Reading the interface of a minibinder and an ArsR family regulator

The surface this binder covers is a mostly helical, largely nonpolar patch on a DNA-binding ArsR family transcriptional regulator from Methanococcus voltae. The binder is a small helical protein of 84 residues. Every structure and binding effect described here is computed, and none is measured.

Target sequence: MLKYEKKVEKKRNDEIKDFGELEVEMCQEHPENQVHIQKAIESLPDNEEISEMANYFTALSEPNRLKILFILKNGEYCPCELSSVLKCTKSALSHQLRILRDKNLIKSRKDGKFVYYSIKDSKICEILEKIIKK

Starting binder: SNRLLRAVIDFPRDYNRFERELDADDDDDDEAARAAARVAMVAFMFRFFAILLDDDIDGDERARRIRGIRRRFRRFARRYRASQ

Backbone model:
């Protein structure tokens, strides 16, 4: 009990100058307050909304995935074109495309022997617009 | 801007890395701490999107605030690791 409180007090003195009021603290020995924990759980959006937001995090967390999305925002592209623009191997591109497809952000269609990718979830386009807007 | 682009990549990358650490930890003694950490992480994620989608701020201010979220998240993650 007291050990954690002493650590927290020391940390507060060192870090208040930075961003102390918005910093999240973790207790090591704090008793669980079930009523408080339950209120936090009830304040969460539903699991589907959280999962959708986490899919956007997956898209945003790797530069080549983000570049793929910026390219596809403008239209359909085949893997050969994407590989050429990204200057990456076919294997590396396939990996990124699979992740984006599994997260329901892009879709594909076949046209004869060729495969074309495009945006599936238009909300990602809104996010991309905020990134490039001044 | 380039600053906003970096911020938008960097925080989700840190977030997903820490989430994988929580998922890999199956120690039953830590289950309550992991659950509390997951709730805190959701709060960080929602703050990120609230800033990203705020129409009343410009890209430089947006980048500044997202970098602040990332700093706070990194401190949170370090403290969680130190407490385990």
């Amino acid at each position: 009990m007291l050990k954690y409180e002493k650590k927290v007090e020391k940390k507060r003195n060192d870090e208040i100058k930075d961003f102390g009021e918005l910093e999240v603290e973790m207790c090591q020995e704090h008793p669980e307050n079930q009523v408080h924990i339950q209120k936090a759980i009830e304040s969460l959006p539903d699991n589907e909304e959280i999962s959708e937001m986490a899919n956007y995090f997956t898209a945003l967390s790797e530069p080549n995935r983000l570049k793929i999305l910026f390219i596809l925002k403008n239209g359909e592209y085949c893997p050969c074109e994407l590989s050429s623009v990204l200057k990456c191997t076919k294997s590396a591109l396939s990996h990124q495309l699979r992740i984006l497809r599994d997260k329901n952000l892009i879709k594909s269609r076949k046209d004869g022997k060729f495969v074309y990718y495009s945006i599936k979830d238009s909300k990602i386009c809104e996010i991309l617009e905020k990134i490039i807007k001044k | 801007s380039n600053r906003l682009l970096r911020a938008v990549i960097d925080f989700p990358r840190d977030y997903n890395r820490f989430e994988r650490e929580l998922d890999a930890d199956d120690d039953d003694d830590d289950e309550a701490a992991r659950a509390a950490a997951r709730v805190a992480m959701v709060a960080f994620m929602f703050r990120f999107f609230a800033i990203l989608l705020d129409d009343d701020i410009d890209g430089d201010e947006r980048a500044r605030r997202i970098r602040g979220i990332r700093r706070r998240f990194r401190r949170f993650a370090r403290r969680y690791r130190a407490s385990q």

At the start, the binder's first two helices converge on the target's Phe57 and Leu60. The first also reaches the target's Ser61, Leu66 and Ile131, while the second covers its Met53, Tyr56 and Ile127. Each mutant is made from, and compared with, the best design so far, called the incumbent.

With F48L, the binder likely ranks below the incumbent. Its Phe48, in the second helix, rests against the target's Phe57 and Leu60, and with leucine there the model cannot place the binder reliably. Leucine is still hydrophobic, so the missing quality may be the ring's size or flat face.

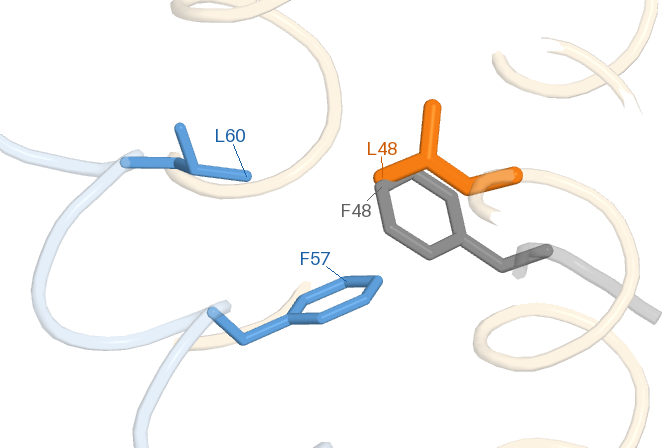
F48L beside the target's Phe57 and Leu60, with the old side chain in gray, the new one in orange and target residues in blue. Each close-up shows one of several predicted models, with close polar atoms joined by dashes; a bond that most other predictions lack is treated as absent in the text.

As for F48I, the binder is again predicted to bind worse, and its placement is again uncertain. Two differently branched aliphatic side chains now fall short, which suggests that the target's Phe57 and Leu60 favor an aromatic partner. Phe48 stays in the binder.

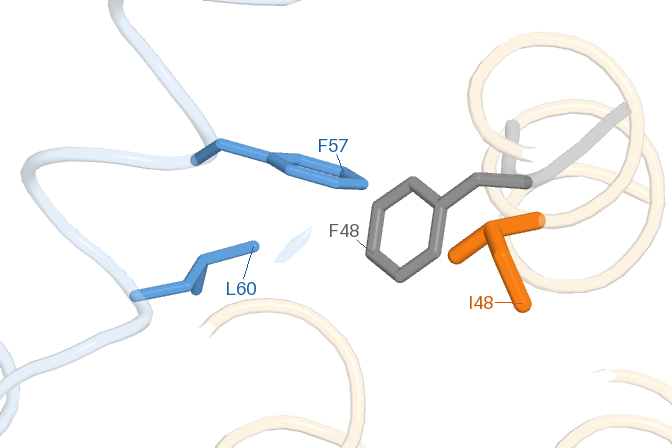
F48I beside the target's Phe57 and Leu60.

P12A leaves the modelled stability of the complex about unchanged. Alanine in the first helix meets the same target residues as proline: Phe57, Leu60 and Ser61. The binder moves and picks up contacts elsewhere, including its Phe49 with the target's Ile127, but to no net benefit. Like any tied edit, this one is set aside.

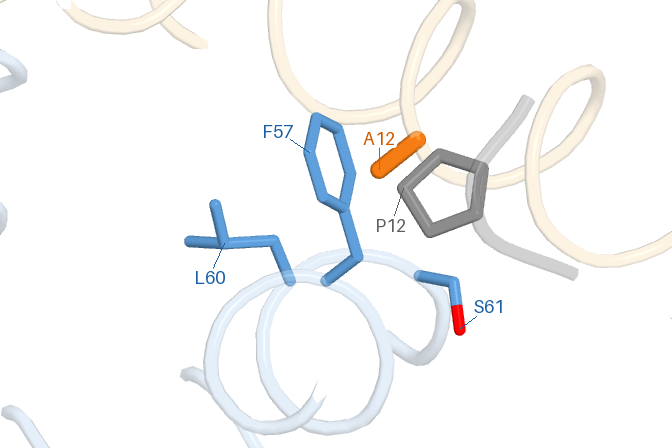
P12A with the target's Phe57, Leu60 and Ser61.

For L5N, the model expects binding to hold. The binder's Leu5 lies against the target's Leu66 and Ile131. In a rearranged complex, asparagine gives up Leu66, touches the target's Ile131 and Lys133, and forms a hydrogen bond between its backbone and that of Ile131. The binder's Asp60 also gains a salt bridge to Lys133, so polar gains may offset the lost hydrophobic contact.

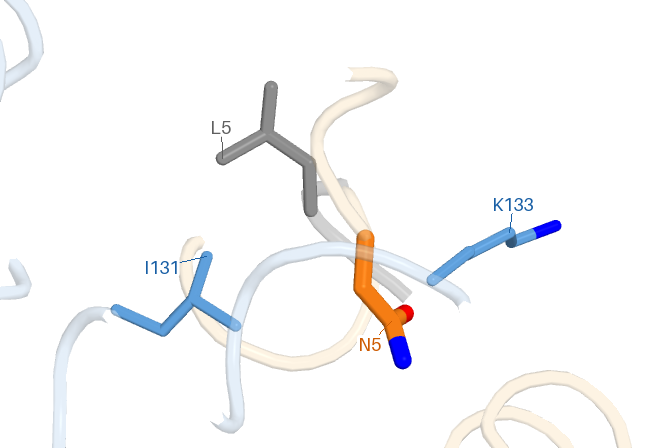
L5N near the target's Ile131 and Lys133, with the old binder overlaid on the new pose.

Computationally, the binder carrying L4I binds comparably to the incumbent. Leucine, near the start of the first helix, sits against the target's Ile131, whereas isoleucine only grazes it. A snug fit here seems to matter little.

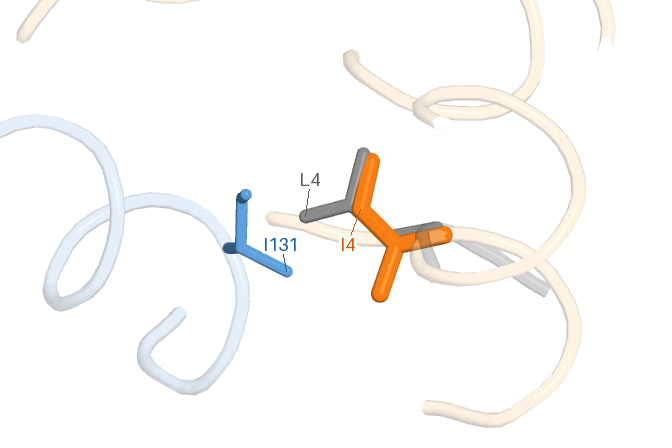
L4I near the target's Ile131, with the old binder overlaid on the new pose.

With D28E, the binder likely ranks alongside the incumbent. Neither acid makes lasting contact with the target from this loop, so an unchanged outcome is unsurprising, even though the binder moves.

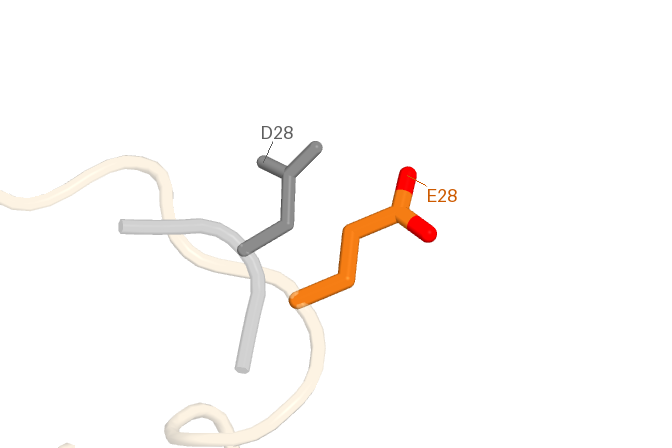
D28E, with no target residue near enough to be drawn.

As for Y15W, the binder ends up binding better in the prediction. Tyrosine and tryptophan both lie against the target's Phe57 from the first helix, though the binder settles differently. The partner is the same, so the contacts alone do not explain the gain, but the broader indole ring may bury more nonpolar surface. This mutant becomes the incumbent.

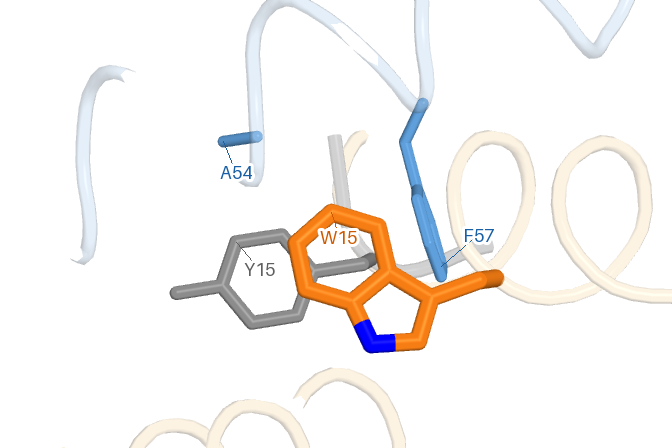
Y15W beside the target's Ala54 and Phe57.

E19H leaves the predicted stability of the complex about where it was. This first-helix position has no consistent target partner before or after. The binder's Met45 loses touch with the target's Ala54, at no evident cost.

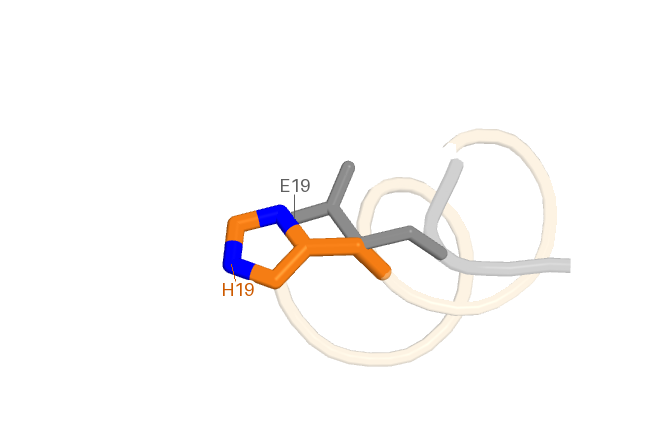
E19H, with no target residue within drawing range.

For F49S, the model expects binding to fall steeply. The binder's Phe49, in the second helix, spans the target's Met53, Tyr56, Phe57 and Ile127, and with serine no dependable arrangement of the complex emerges. A small polar side chain presumably leaves this hydrophobic site unfilled.

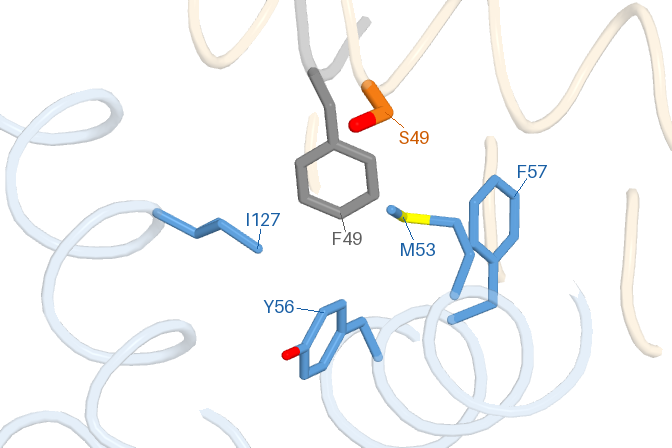
F49S among the target's Met53, Tyr56, Phe57 and Ile127.

Computationally, the binder carrying A36H binds much as the incumbent does. Its Ala36, in the second helix, just brushes the target's Met26, and histidine finds no regular partner. The binder moves and its Ala43 reaches the target's Phe19, but these peripheral changes appear to count for little.

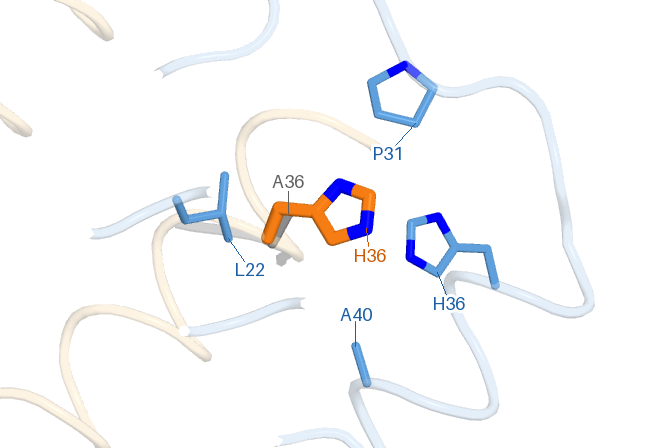
A36H near the target's Leu22, Pro31, His36 and Ala40, with the old binder overlaid on the new pose.

With L4F, the binder likely ranks below the incumbent. Phenylalanine keeps leucine's contact with the target's Ile131, but the binder is displaced and its Arg13 loses a hydrogen bond to the backbone of the target's Ser61. Since isoleucine is tolerated here, the ring's bulk may be what disturbs the first helix.

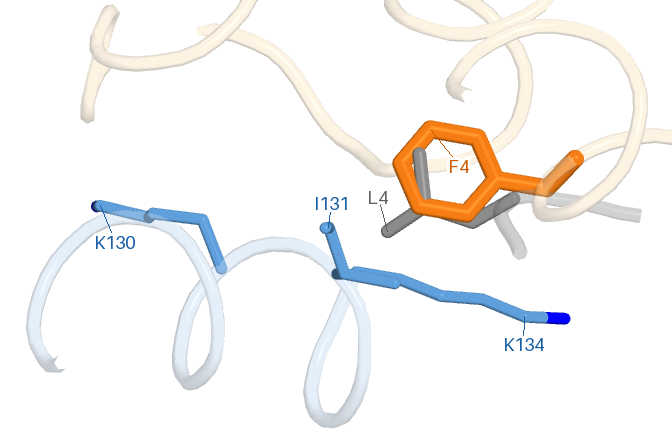
L4F beside the target's Lys130, Ile131 and Lys134.

As for N16Q, the binder is predicted to bind better. Its Asn16, in the first helix, hydrogen-bonds to the target's Ser61 and to the backbone of the target's Phe57. As the binder resettles, glutamine keeps Ser61 and trades the backbone bond for one to the target's Thr58. The extra methylene plausibly lets the amide reach both hydroxyl-bearing residues. This mutant is the new incumbent.

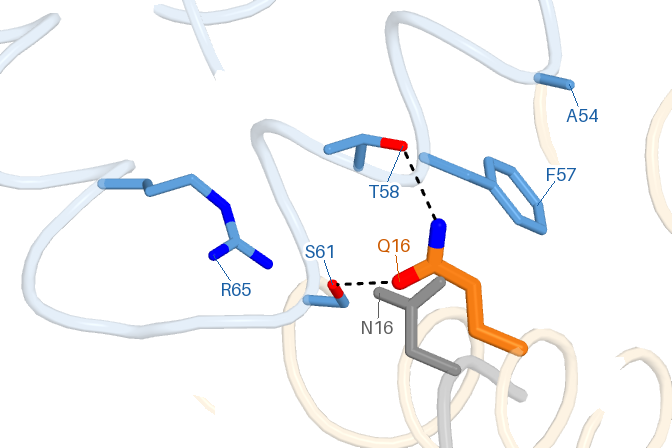
N16Q with the target's Ala54, Phe57, Thr58, Ser61 and Arg65.

F49I is predicted to destabilize the complex severely. Isoleucine still touches the target's Met53, Tyr56 and Phe57, and the repositioned binder even gains contacts elsewhere, including a salt bridge from its Arg79 to the target's Glu23. Keeping the same neighbors is evidently not enough. Taken with serine, this suggests that the site needs a large aromatic ring.

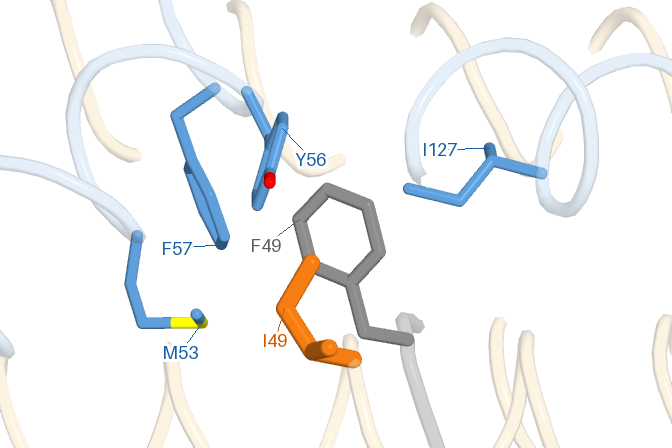
F49I among the target's Met53, Tyr56, Phe57 and Ile127.

For F46R, the model expects binding to rise. The binder's Phe46, in the second helix, covers the target's Pro45, Ile50 and Met53. Arginine keeps Pro45 and Met53, while the binder moves and both it and its neighbor Met45 lose contact with Ile50. These contacts do not explain the gain, though a positive charge may suit a rim near the target's Glu49. The edit joins Y15W and N16Q in the incumbent.

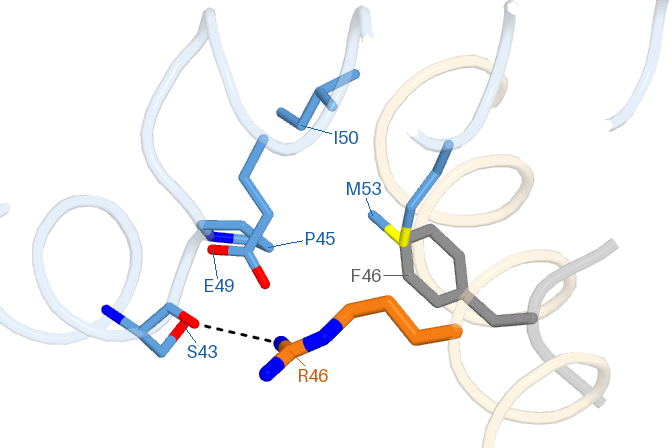
F46R with the target's Ser43, Pro45, Glu49, Ile50 and Met53.

Computationally, the binder carrying L53E binds less favorably than the incumbent. Its Leu53, late in the second helix, rests on the target's Ile127, whereas glutamate merely skims the target's Lys130. The binder also moves, parting its Leu5 from the target's Ile131. A nearby opposite charge apparently cannot repay the lost hydrophobic contact.

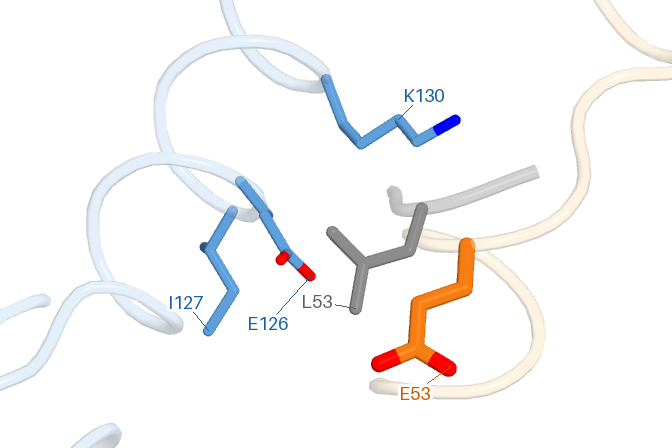
L53E near the target's Glu126, Ile127 and Lys130.

With P12A, now made in the current incumbent, the binder likely ranks far lower. Alanine again keeps the target's Phe57, Leu60 and Ser61. This time, however, the binder's movement breaks the hydrogen bond from its Gln16 to Ser61, and new contacts such as its Trp15 with the target's Ala54 do not compensate. The same edit was neutral earlier, so its effect appears to depend on the surrounding residues.

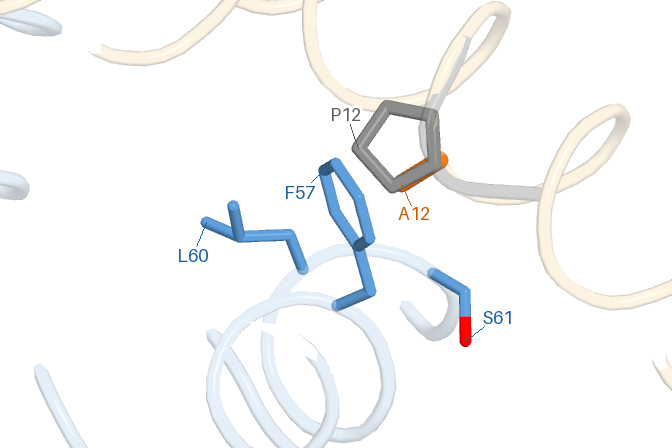
P12A with the target's Phe57, Leu60 and Ser61, the old binder overlaid on the new pose.

As for Q16D, the binder ends up binding far worse in the model. Glutamine's hydrogen bonds to the target's Thr58 and Ser61 vanish, and aspartate finds no stable replacement. The displaced binder also loses the contacts of its Leu5 with the target's Ile131 and its Leu52 with the target's Ile127. Aspartate is shorter, charged and unable to donate a side-chain hydrogen bond, which may explain why both amides serve here and it does not.

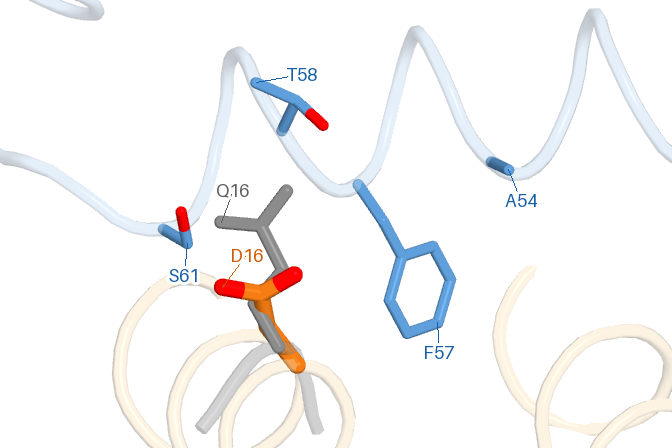
Q16D with the target's Ala54, Phe57, Thr58 and Ser61.

Together, P12A and M45G are predicted to stabilize the complex. The binder's Ala12 retains proline's partners. Its Met45, in the second helix, lies across the target's Met53, Ala54 and Phe57, while glycine only brushes Met53 and Phe57. In the new arrangement the binder's Trp15 reaches Met53 and Ala54 and its Arg13 leans on the target's Ser61, while its Arg46 and Phe49 leave Met53.

Removing methionine may make room for the tryptophan. Because P12A alone does much worse in this same incumbent, M45G makes the difference when alanine is present, but its effect with proline is untested. Both edits are carried forward.

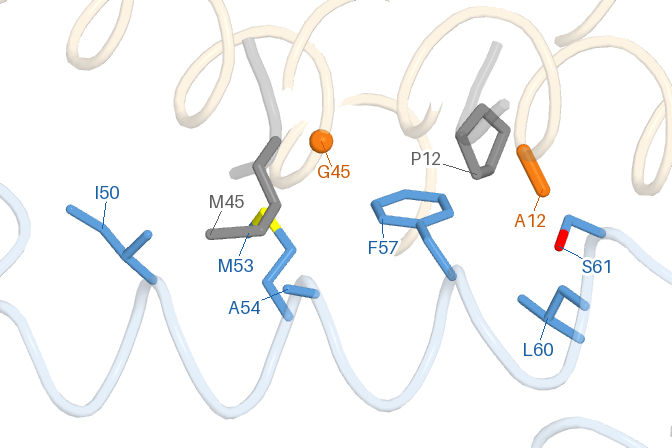
P12A and M45G with the target's Ile50, Met53, Ala54, Phe57, Leu60 and Ser61.

For V39M, the model expects binding to hold. The binder's Val39, in the second helix, scarcely reaches the target's Leu44, and the longer methionine makes fuller contact. This peripheral addition brings no clear gain, so valine stays.

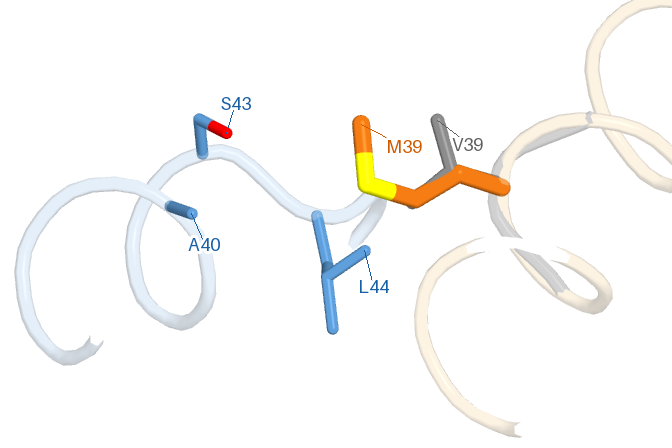
V39M near the target's Ala40, Ser43 and Leu44, with the old binder overlaid on the new pose.

The best design overall carries P12A, Y15W, N16Q, M45G and F46R. It is predicted to bind far better than the starting binder, and its interface is modelled with confidence.

Final binder: SNRLLRAVIDFARDWQRFERELDADDDDDDEAARAAARVAMVAFGRRFFAILLDDDIDGDERARRIRGIRRRFRRFARRYRASQ

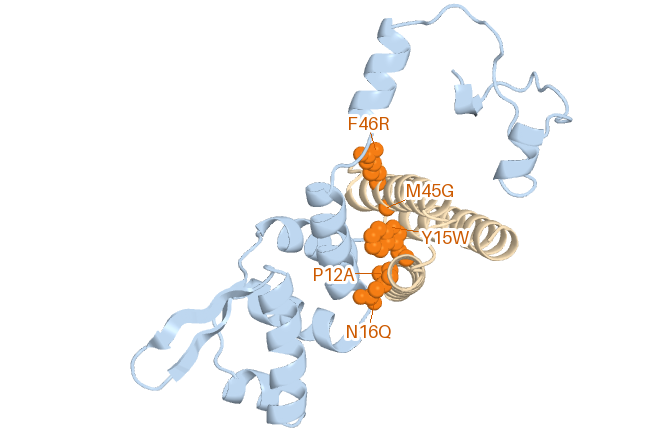
The whole final complex, with the target in pale blue, the binder in pale orange and the side chains that differ from the start as orange spheres.

The predictions favor a binder that surrounds the target's Phe57 with aromatic rings. That means phenylalanine at binder positions 48 and 49, together also covering the target's Tyr56, Leu60 and Ile127, and tryptophan at 15, reaching the target's Met53 and Ala54. Alanine at binder position 12 is favored in company with glycine at 45, and leucine at 53 keeps the target's Ile127 covered.

Around this core, the predictions favor well-placed polar groups. Glutamine at binder position 16 bonds to the target's Thr58 and Ser61. Arginine at 46, in the final model, forms a salt bridge with the target's Glu49 and a hydrogen bond to the backbone of its Ser43. They argue against smaller nonaromatic side chains at binder positions 48 and 49, acids at 16 and 53, a bulky ring at 4, and alanine at 12 on its own once the other gains are in place.